Client: The target is an archaeal DUF1805 domain-containing protein, with this sequence: MVFIEQIKLKGGIALGLKFEMQHASLIVVKAERGFVMCGYLDISTAEKLGDVAVRVSGVNTFEDVLTAEVKSITPQAKELGITLGMRAKDALELMF

The starting binder is an antibody Fv: VH: QVQLVQSGAEVKKPGSSVKVSCKASGYNISTFELHWVRQAPGQGLEWIGYIFLRLDTTEYNQKFKDKATITADESTNTAYMELSSLRSEDTAVYYCARNDGDGLYWGQGTLVTVSS VL: DIQMTQSPSTLSASVGDRVTITCSASSSLDYIHWYQQKPGKAPKLLIYTTSNLASGVPARFSGSGSGTEFTLTISSLQPDDFATYYCHQYSGGIMTFGQGTKVEVK

Predicted complex (target, then binder):
């Protein structure tokens, strides 16, 4: 099953994408200047591409993503003030 | 080069207040969390709180919630910490520090001495 | 709040010794940072995210650990390494430091 959702934040509207895989969901929340990825995705690839990206783990819903703590960041995300341990919701706010 | 330069040492009487400044250069102070940490003579590091202008957020260690006020002025690229109702146990070196996502990068510190 | 307890509080060592400092957390952490502080100076970032050397930090320093137990190691102590070391955590908007470990001349 595929789910697409608009997620209202203080700084703008993010777009959530969720694919139900076999044992977990592939889930991404994209803001204007960057995105939050789940554990299925590779943070080092995002870094090589120059993306503003952060990675969270243990998430299955868009709400799980927003409340999860950032576990990895790309250098470009770090330049925006995003830190390890930050709530992904707050990281998304810095991406507008 | 990224730098945090703090205001000079202060000697204050009990019951007064002090405002310590922390001027950032090499980056916009609004972009990162700016923390304040103190160190009493011969003691360890004690976190006071932070300001993060881009998220409009100020957070305090509960111990300092009625003691410290953290502000910043983006136009001068400077953060401030005001301490009120000073007591002798507030004698310490006060540091500002930028949270770079890879830990803290510190200013040089400001000695505040509270004595009669 | 998460409490950080360092061991030992004071350590006497000679140049060339292998030095090990531990940091215990009251709750599981994903990572910690280590700082070095010399008398009259600000703390300096030494190791970030448990095991990564900060810029300009000599290779004799290393960090490891997970969960509630973390370790800073100096493989061969040098004269410049006599200092106080602090572990540090930042989680949930709350910052906590260990009480410090002073490494002094034996």
């Amino acid at each position: 099953m595929v789910f697409i959702e608009q997620i209202k934040l203080k700084g703008g509207i993010a777009l959530g994408l969720k694919f139900e895989m076999q044992h977990a969901s592939l889930i991404v929340v994209k803001a204007e200047r960057g995105f939050v990825m789940c554990g299925y995705l590779d943070i080092s690839t995002a870094e090589k591409l120059g993306d503003v990206a952060v990675r969270v783990s243990g998430v299955n819903t868009f709400e799980d993503v927003l409340t999860a703590e950032v576990k990895s960041i790309t250098p470009q995300a770090k330049e925006l003030g995003i830190t390890l341990g930050m709530r992904a919701k707050d990281a998304l706010e810095l991406m507008f | 080069q990224v730098q945090l330069v703090q205001s000079g040492a202060e000697v204050k009487k009990p019951g007064s207040s002090v405002k310590v400044s922390c001027k950032a250069s090499g980056y916009n102070i609004s972009t990162f969390e700016l923390h304040w940490v103190r160190q009493a003579p011969g003691q360890g590091l004690e976190w006071i709180g932070y300001i993060f202008l881009r998220l409009d957020t100020t957070e305090y260690n509960q111990k300092f919630k009625d003691k410290a006020t953290i502000t910043a002025d983006e136009s001068t690229n400077t953060a401030y910490m005001e301490l009120s109702s000073l007591r002798s146990e507030d004698t310490a070196v006060y540091y500002c520090a930028r949270n770079d996502g890879d830990g803290l990068y510190w200013g040089q510190g400001t000695l505040v001495t509270v004595s009669s | 709040d998460i409490q950080m307890t360092q061991s030992p509080s004071t350590l006497s060592a000679s140049v060339g010794d292998r030095v090990t400092i531990t940091c215990s957390a009251s709750s599981s952490l994903d990572y910690i940072h280590w700082y070095q502080q010399k008398p009259g100076k600000a703390p300096k970032l030494l190791i970030y995210t448990t095991s990564n050397l900060a810029s300009g930090v000599p290779a004799r320093f290393s960090g490891s650990g997970s969960g509630t137990e973390f370790t800073l190691t100096i493989s061969s102590l040098q004269p410049d390494d006599f200092a106080t070391y602090y572990c540090h955590q930042y989680s949930g908007g709350i910052m906590t430091f260990g009480q410090g470990t002073k490494v002094e001349v034996k």

Where do they meet?

Consultant: The site spans strand residues such as Glu69, Lys71 and Arg87, a loop from Gly81 to Leu84, and helical residues including Lys78, Asp90, Glu93 and Leu94. Binder residues carry H: or L: for heavy or light chain, target residues have no prefix, and numbering is sequential along each chain. All structures and outcomes here are computed, with none measured in the lab. Each round is compared with the reference, the best design so far.

Client: What does L:Ser91→Asn do in CDR-L3?

Consultant: The modelled interface deteriorates. The serine only grazes Glu69, and with asparagine the complex cannot be placed reliably, so the contacts offer no explanation.

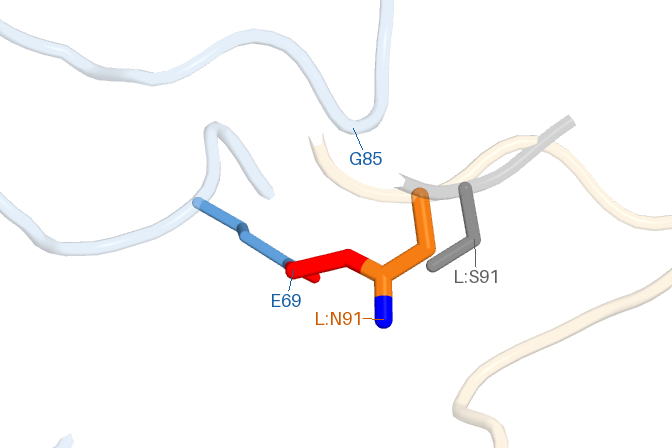
L:Ser91→Asn near Glu69 and Gly85, with the old side chain in gray, the new one in orange and target residues in blue. The close-ups each come from a single predicted structure, whose polar contacts are dashed; the description keeps to bonds found in a majority of the models.

Client: And H:Leu55→Phe, in CDR-H2?

Consultant: It scores below the reference. The leucine rests against helical Asp90, Glu93 and Leu94. Phenylalanine yields no dependable binding geometry; perhaps a broad, rigid ring fits this surface less well.

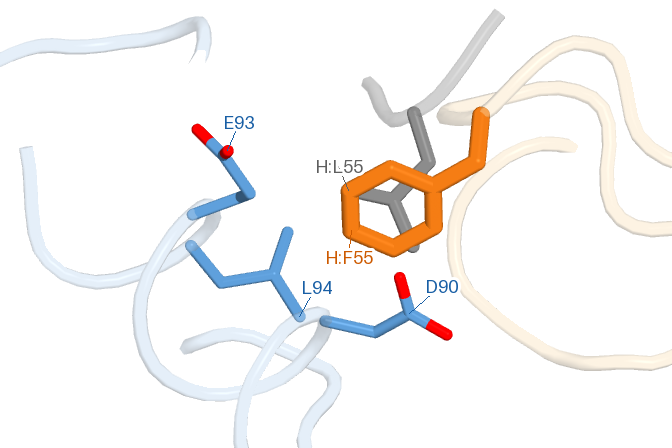
H:Leu55→Phe beside Asp90, Glu93 and Leu94.

Client: What about its neighbour, with H:Arg54→Trp?

Consultant: That is predicted to be damaging. Although the arginine sits near the like charge of Arg33, it lies against Leu94 and hydrogen-bonds to its backbone. The tryptophan variant's placement is uncertain, but its ring may lack the reach and flexibility to do the same.

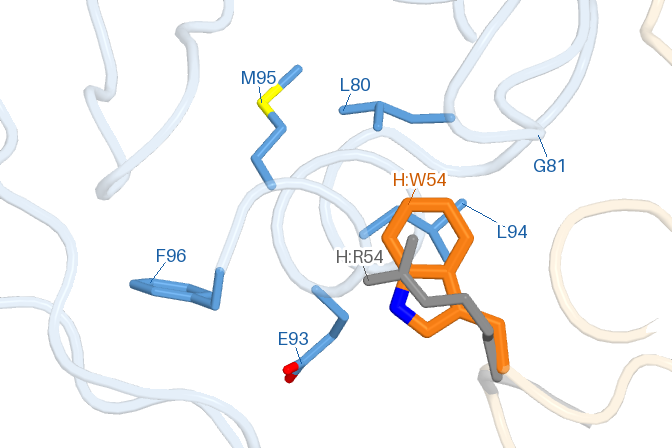
H:Arg54→Trp, laid onto the earlier design's pose, near Leu80, Leu94 and Phe96.

Client: How does H:Phe32→Tyr fare in CDR-H1?

Consultant: It is predicted to bind more weakly. The phenylalanine covers Gly81, whose lack of a side chain lets a ring approach the backbone. The tyrosine complex is too uncertain to interpret, though the added hydroxyl may be hard to accommodate.

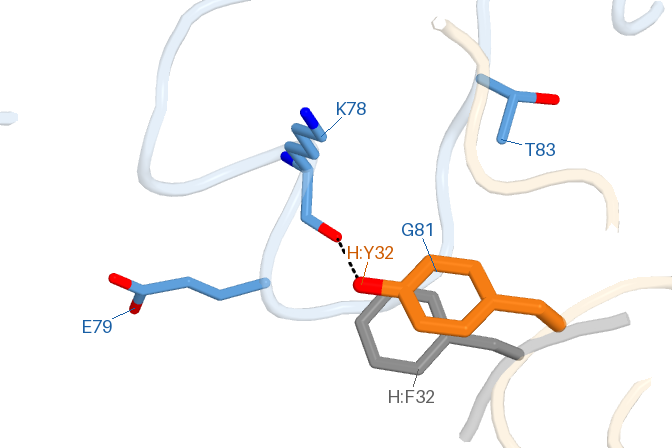
H:Phe32→Tyr with Lys78, Glu79, Gly81 and Thr83.

Client: What happens with H:Asp102→Tyr in CDR-H3?

Consultant: The modelled interface improves greatly, and this becomes the reference. The aspartate formed a salt bridge with Lys78. Tyrosine gives that up but lies against Ile73, Lys78 and Leu84, where the aliphatic side chains and lysine stem plausibly suit a ring. H:Gly101 also gains a backbone-to-backbone hydrogen bond with Leu84, while L:Tyr31 switches its hydrogen bonding from the Leu84 backbone to those of Val70 and Gly85.

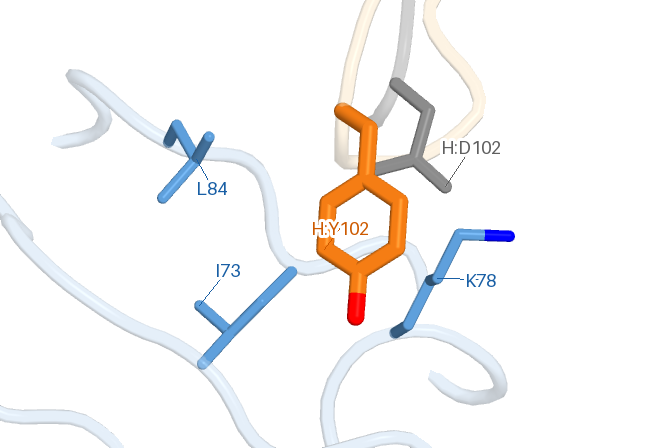
H:Asp102→Tyr among Ile73, Lys78 and Leu84.

Client: And a tyrosine next door, H:Gly101→Tyr?

Consultant: It scores far below the new reference. The glycine bonds to Leu84 through its backbone, and a bulky side chain may obstruct that close approach. This is only an inference, as the variant has no trustworthy arrangement on the target.

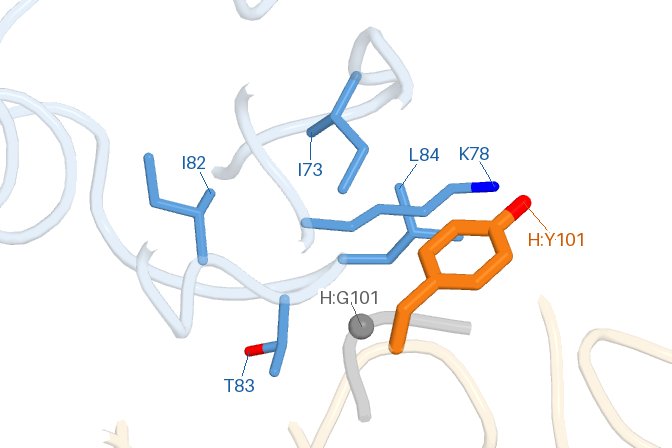
H:Gly101→Tyr near Ile73, Lys78, Thr83 and Leu84.

Client: What does L:Asp30→Val do in CDR-L1?

Consultant: The modelled interface deteriorates. Aspartate both touches Lys71 and forms a salt bridge with it, whereas valine keeps only the contact. The hydrogen bond from L:Tyr31 to Val70 goes too. Charge pairing appears to matter at this lysine.

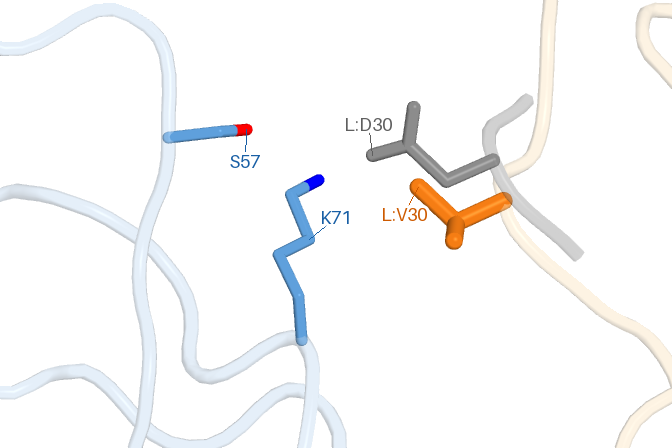
L:Asp30→Val beside Ser57 and Lys71.

Client: How about H:Tyr102→Phe?

Consultant: Binding is predicted to be weaker. The ring still meets Ile73, Lys78 and Leu84; elsewhere, H:Leu55 gains contact with Glu93 and L:Tyr31 loses its bond to Val70. Tyrosine's hydroxyl seems useful, but no direct hydrogen bond explains why.

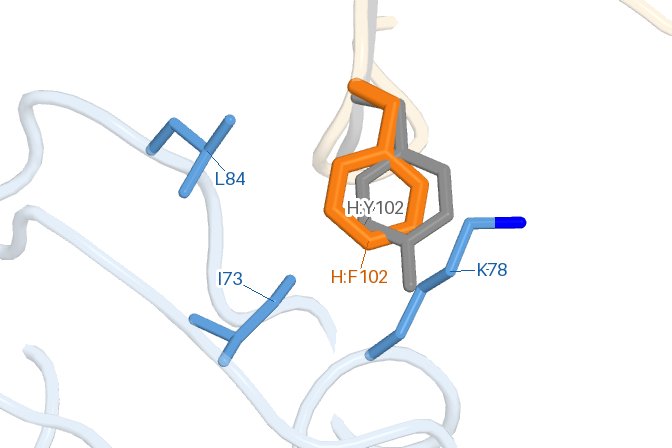
H:Tyr102→Phe among Ile73, Lys78 and Leu84.

Client: And H:Phe32→Leu?

Consultant: It is predicted to be tolerated, scoring about level, so the reference stays. Leucine only brushes Gly81, which the ring covered. H:Glu33 gains contact and a hydrogen bond with Thr83, and a bond to the Gly85 backbone passes from L:Tyr31 to L:Gly92. These shifts may offset the reduced contact.

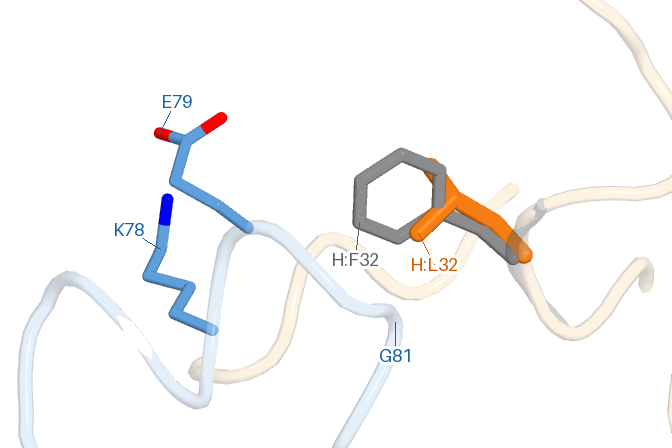
H:Phe32→Leu near Lys78, Glu79 and Gly81.

Client: What comes of H:Gly101→Thr?

Consultant: It is predicted to be severely damaging, and no reliable complex emerges. Threonine is much smaller than tyrosine, so even modest bulk may disturb the backbone bond to Leu84, or the loop may need a conformation that glycine adopts most easily.

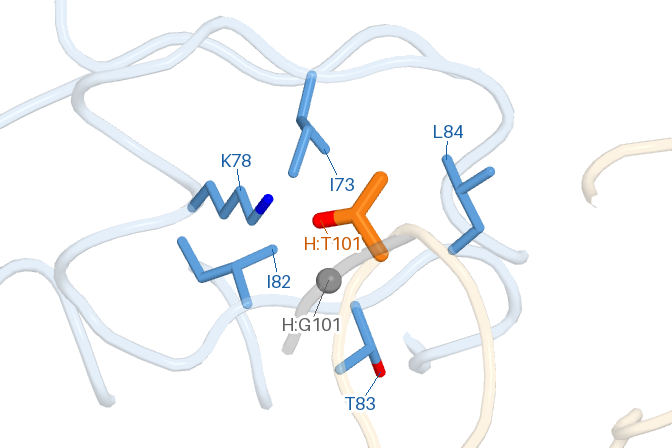
H:Gly101→Thr near Ile82, Thr83 and Leu84.

Client: Back in CDR-H2, what of H:Phe52→Leu?

Consultant: It scores above the reference and replaces it. Phenylalanine lay against Gly81, Met86 and Leu94, while leucine only skims the latter two. H:Glu33 now touches and hydrogen-bonds to Thr83, and H:Leu55 meets Glu93. Hydrogen bonds are lost from H:Arg54 to Leu80, L:Tyr31 to Gly85 and L:Ser91 to Glu69. The smaller side chain may let its neighbours settle better, though this mixed exchange does not establish that.

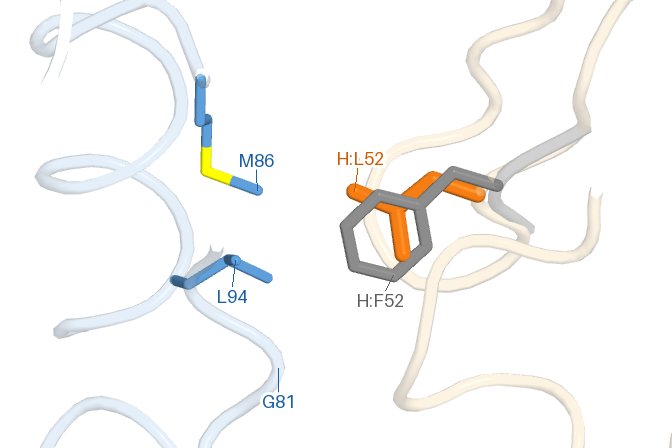
H:Phe52→Leu with Gly81, Met86 and Leu94.

Client: And H:Glu33→Gln, in CDR-H1?

Consultant: This is predicted to be advantageous and is carried forward. The glutamate touched and hydrogen-bonded to Thr83, whereas glutamine has only light contact with Thr83 and Met86. The contacts do not explain the gain; possibly a neutral amide is cheaper to shield from water beside these uncharged residues.

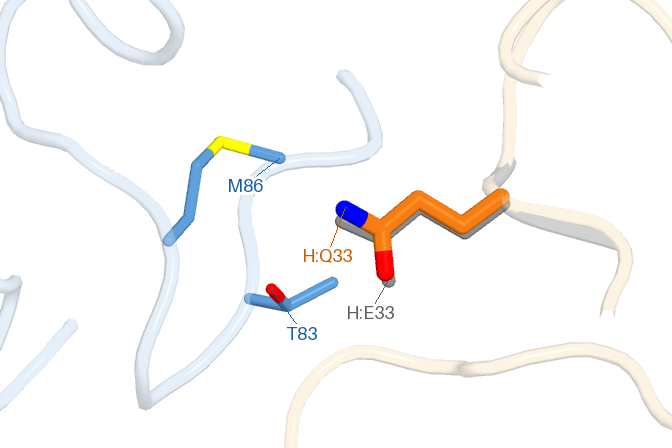
H:Glu33→Gln beside Thr83 and Met86.

Client: How does H:Arg54→Leu turn out?

Consultant: The modelled interface deteriorates sharply. In this reference, arginine lies against Leu94 and hydrogen-bonds to the backbones of Leu94 and Phe96. Leucine cannot make those bonds and hardly reaches Leu94. Together with the tryptophan result, this suggests that a long, flexible hydrogen-bond donor is worth the repulsion from Arg33.

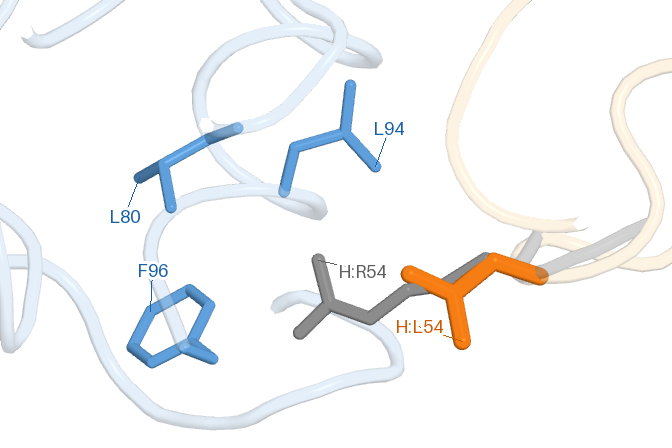
H:Arg54→Leu near Leu80, Leu94 and Phe96.

Client: What does H:Gly101→Tyr do on the present reference?

Consultant: It again scores far below. The ring meets Ile73, Lys78 and Leu84, but the backbone bond to Leu84 disappears. H:Tyr102 loses Ile73, H:Asn99 loses Thr83, and H:Asp100 loses its salt bridge with Lys78, while H:Leu55 gains a backbone hydrogen bond to Lys10. The new ring seems to compete with H:Tyr102 and unsettle the loop.

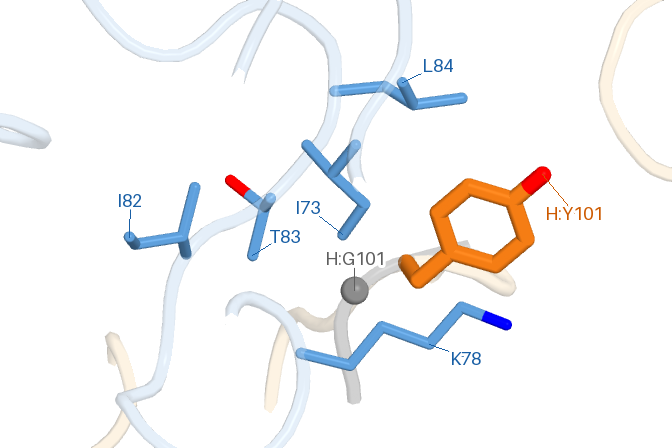
H:Gly101→Tyr with Ile73, Lys78, Ile82, Thr83 and Leu84.

Client: And L:Gly92→Leu, in CDR-L3?

Consultant: It is predicted to bind more tightly and becomes the reference. Glycine offered just a backbone hydrogen bond to Glu69. Leucine lies against Glu69 and Arg87, and its backbone bonds to Arg87 and to the Gly85 backbone. L:Ser91 regains its bond to Glu69, although L:Tyr31 loses the one to Val70. The aliphatic stems of these charged target residues probably give leucine a surface to rest on.

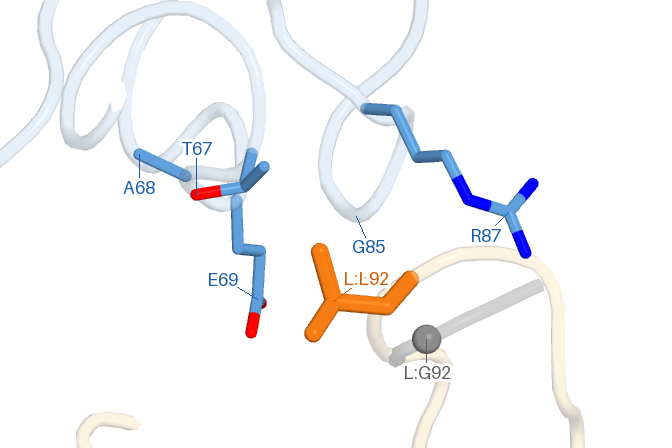
L:Gly92→Leu near Glu69, Gly85 and Arg87.

Client: What about L:Tyr31→Phe in CDR-L1?

Consultant: It scores about the same, leaving the reference unchanged. Phenylalanine keeps the contact with Lys71 but drops the hydrogen bond to its backbone, and L:Tyr90 loses contact with Leu84. The hydroxyl, whose partners have shifted between designs, appears dispensable here.

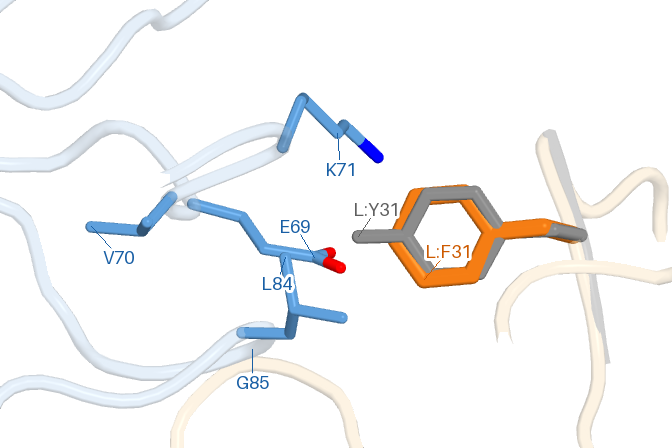
L:Tyr31→Phe near Val70, Lys71 and Leu84.

Client: How does H:Gly101→Asp compare?

Consultant: Predicted binding is much weaker. Aspartate touches Lys78 and Leu84 and forms a salt bridge with the lysine, but H:Asp100 loses its own. The backbone bond to Leu84 and the H:Asn99 contact with Thr83 also go. L:Tyr31 meets Leu84 and H:Arg54 moves away from Arg33, evidently without compensating. As with tyrosine and threonine, adding a side chain seems to spoil the loop's fit.

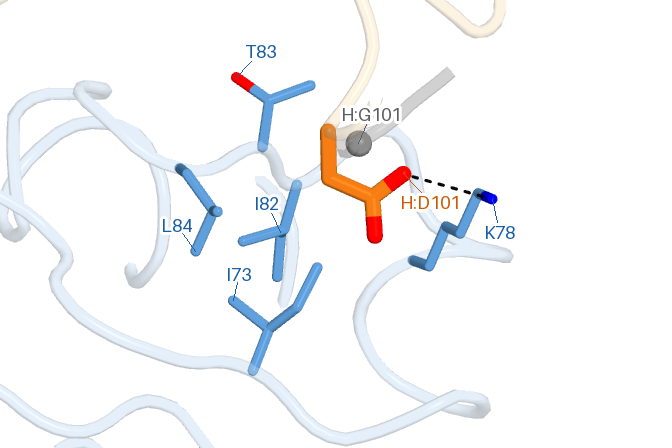
H:Gly101→Asp near Ile73, Lys78, Thr83 and Leu84.

Client: And H:Leu55→Gln?

Consultant: That is predicted to be highly damaging. Glutamine keeps Leu94 and hydrogen-bonds to the Asp90 backbone, but gives up leucine's snug contact with Asp90 and Glu93. H:Glu59 loses its salt bridge with Arg87, L:Tyr31 its bond to Lys71, and L:Tyr90 its contact with Leu84. New links from H:Arg54 to Leu80 and L:Tyr31 to Leu84 do not make up for it. Since phenylalanine also fared worse, both shape and nonpolar character probably matter.

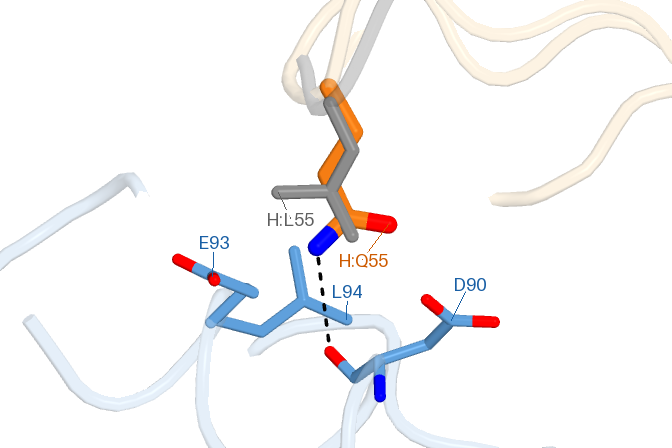
H:Leu55→Gln beside Asp90, Glu93 and Leu94.

Client: Which design is best overall?

Consultant: The one carrying H:Glu33→Gln/H:Phe52→Leu/H:Asp102→Tyr/L:Gly92→Leu. It scores far above the start, and its interface is predicted with confidence.

Its sequence is: VH: QVQLVQSGAEVKKPGSSVKVSCKASGYNISTFQLHWVRQAPGQGLEWIGYILLRLDTTEYNQKFKDKATITADESTNTAYMELSSLRSEDTAVYYCARNDGYGLYWGQGTLVTVSS VL: DIQMTQSPSTLSASVGDRVTITCSASSSLDYIHWYQQKPGKAPKLLIYTTSNLASGVPARFSGSGSGTEFTLTISSLQPDDFATYYCHQYSLGIMTFGQGTKVEVK

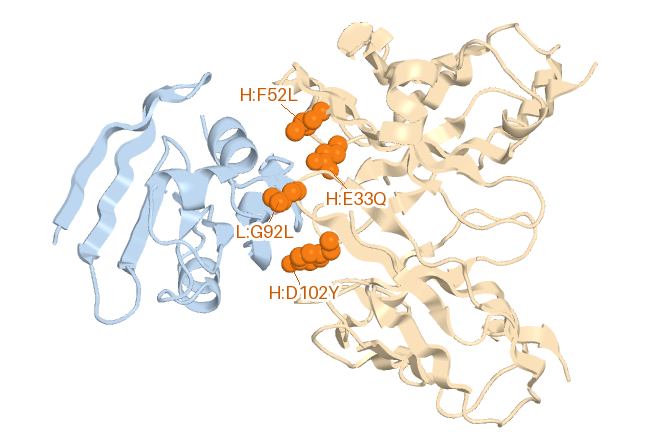
The whole final complex, with the target in pale blue, the binder in pale orange and side chains that differ from the start as orange spheres.

Client: So what does this target want from a binder?

Consultant: The predictions favor H:Tyr102 against Ile73, Lys78 and Leu84, with H:Gly101 left bare so its backbone can bond to Leu84. Around Leu94, they favor medium-sized aliphatic side chains at H:Leu52 and H:Leu55, plus the long, polar H:Arg54. They also prefer neutral H:Gln33 to glutamate, and L:Leu92 across Glu69 and Arg87, beside the small L:Ser91.

L:Asp30 should keep its charge for Lys71. H:Asp100 and H:Glu59 pair with Lys78 and Arg87 as well, though neither was edited. There is some freedom at H:Phe32, which accepts leucine, and L:Tyr31, which accepts phenylalanine.

The predictions argue against adding a side chain at H:Gly101, putting an aromatic or amide in place of H:Leu55, making H:Arg54 hydrophobic, or enlarging L:Ser91 to asparagine. They also discourage adding a hydroxyl to H:Phe32 or removing the one on H:Tyr102.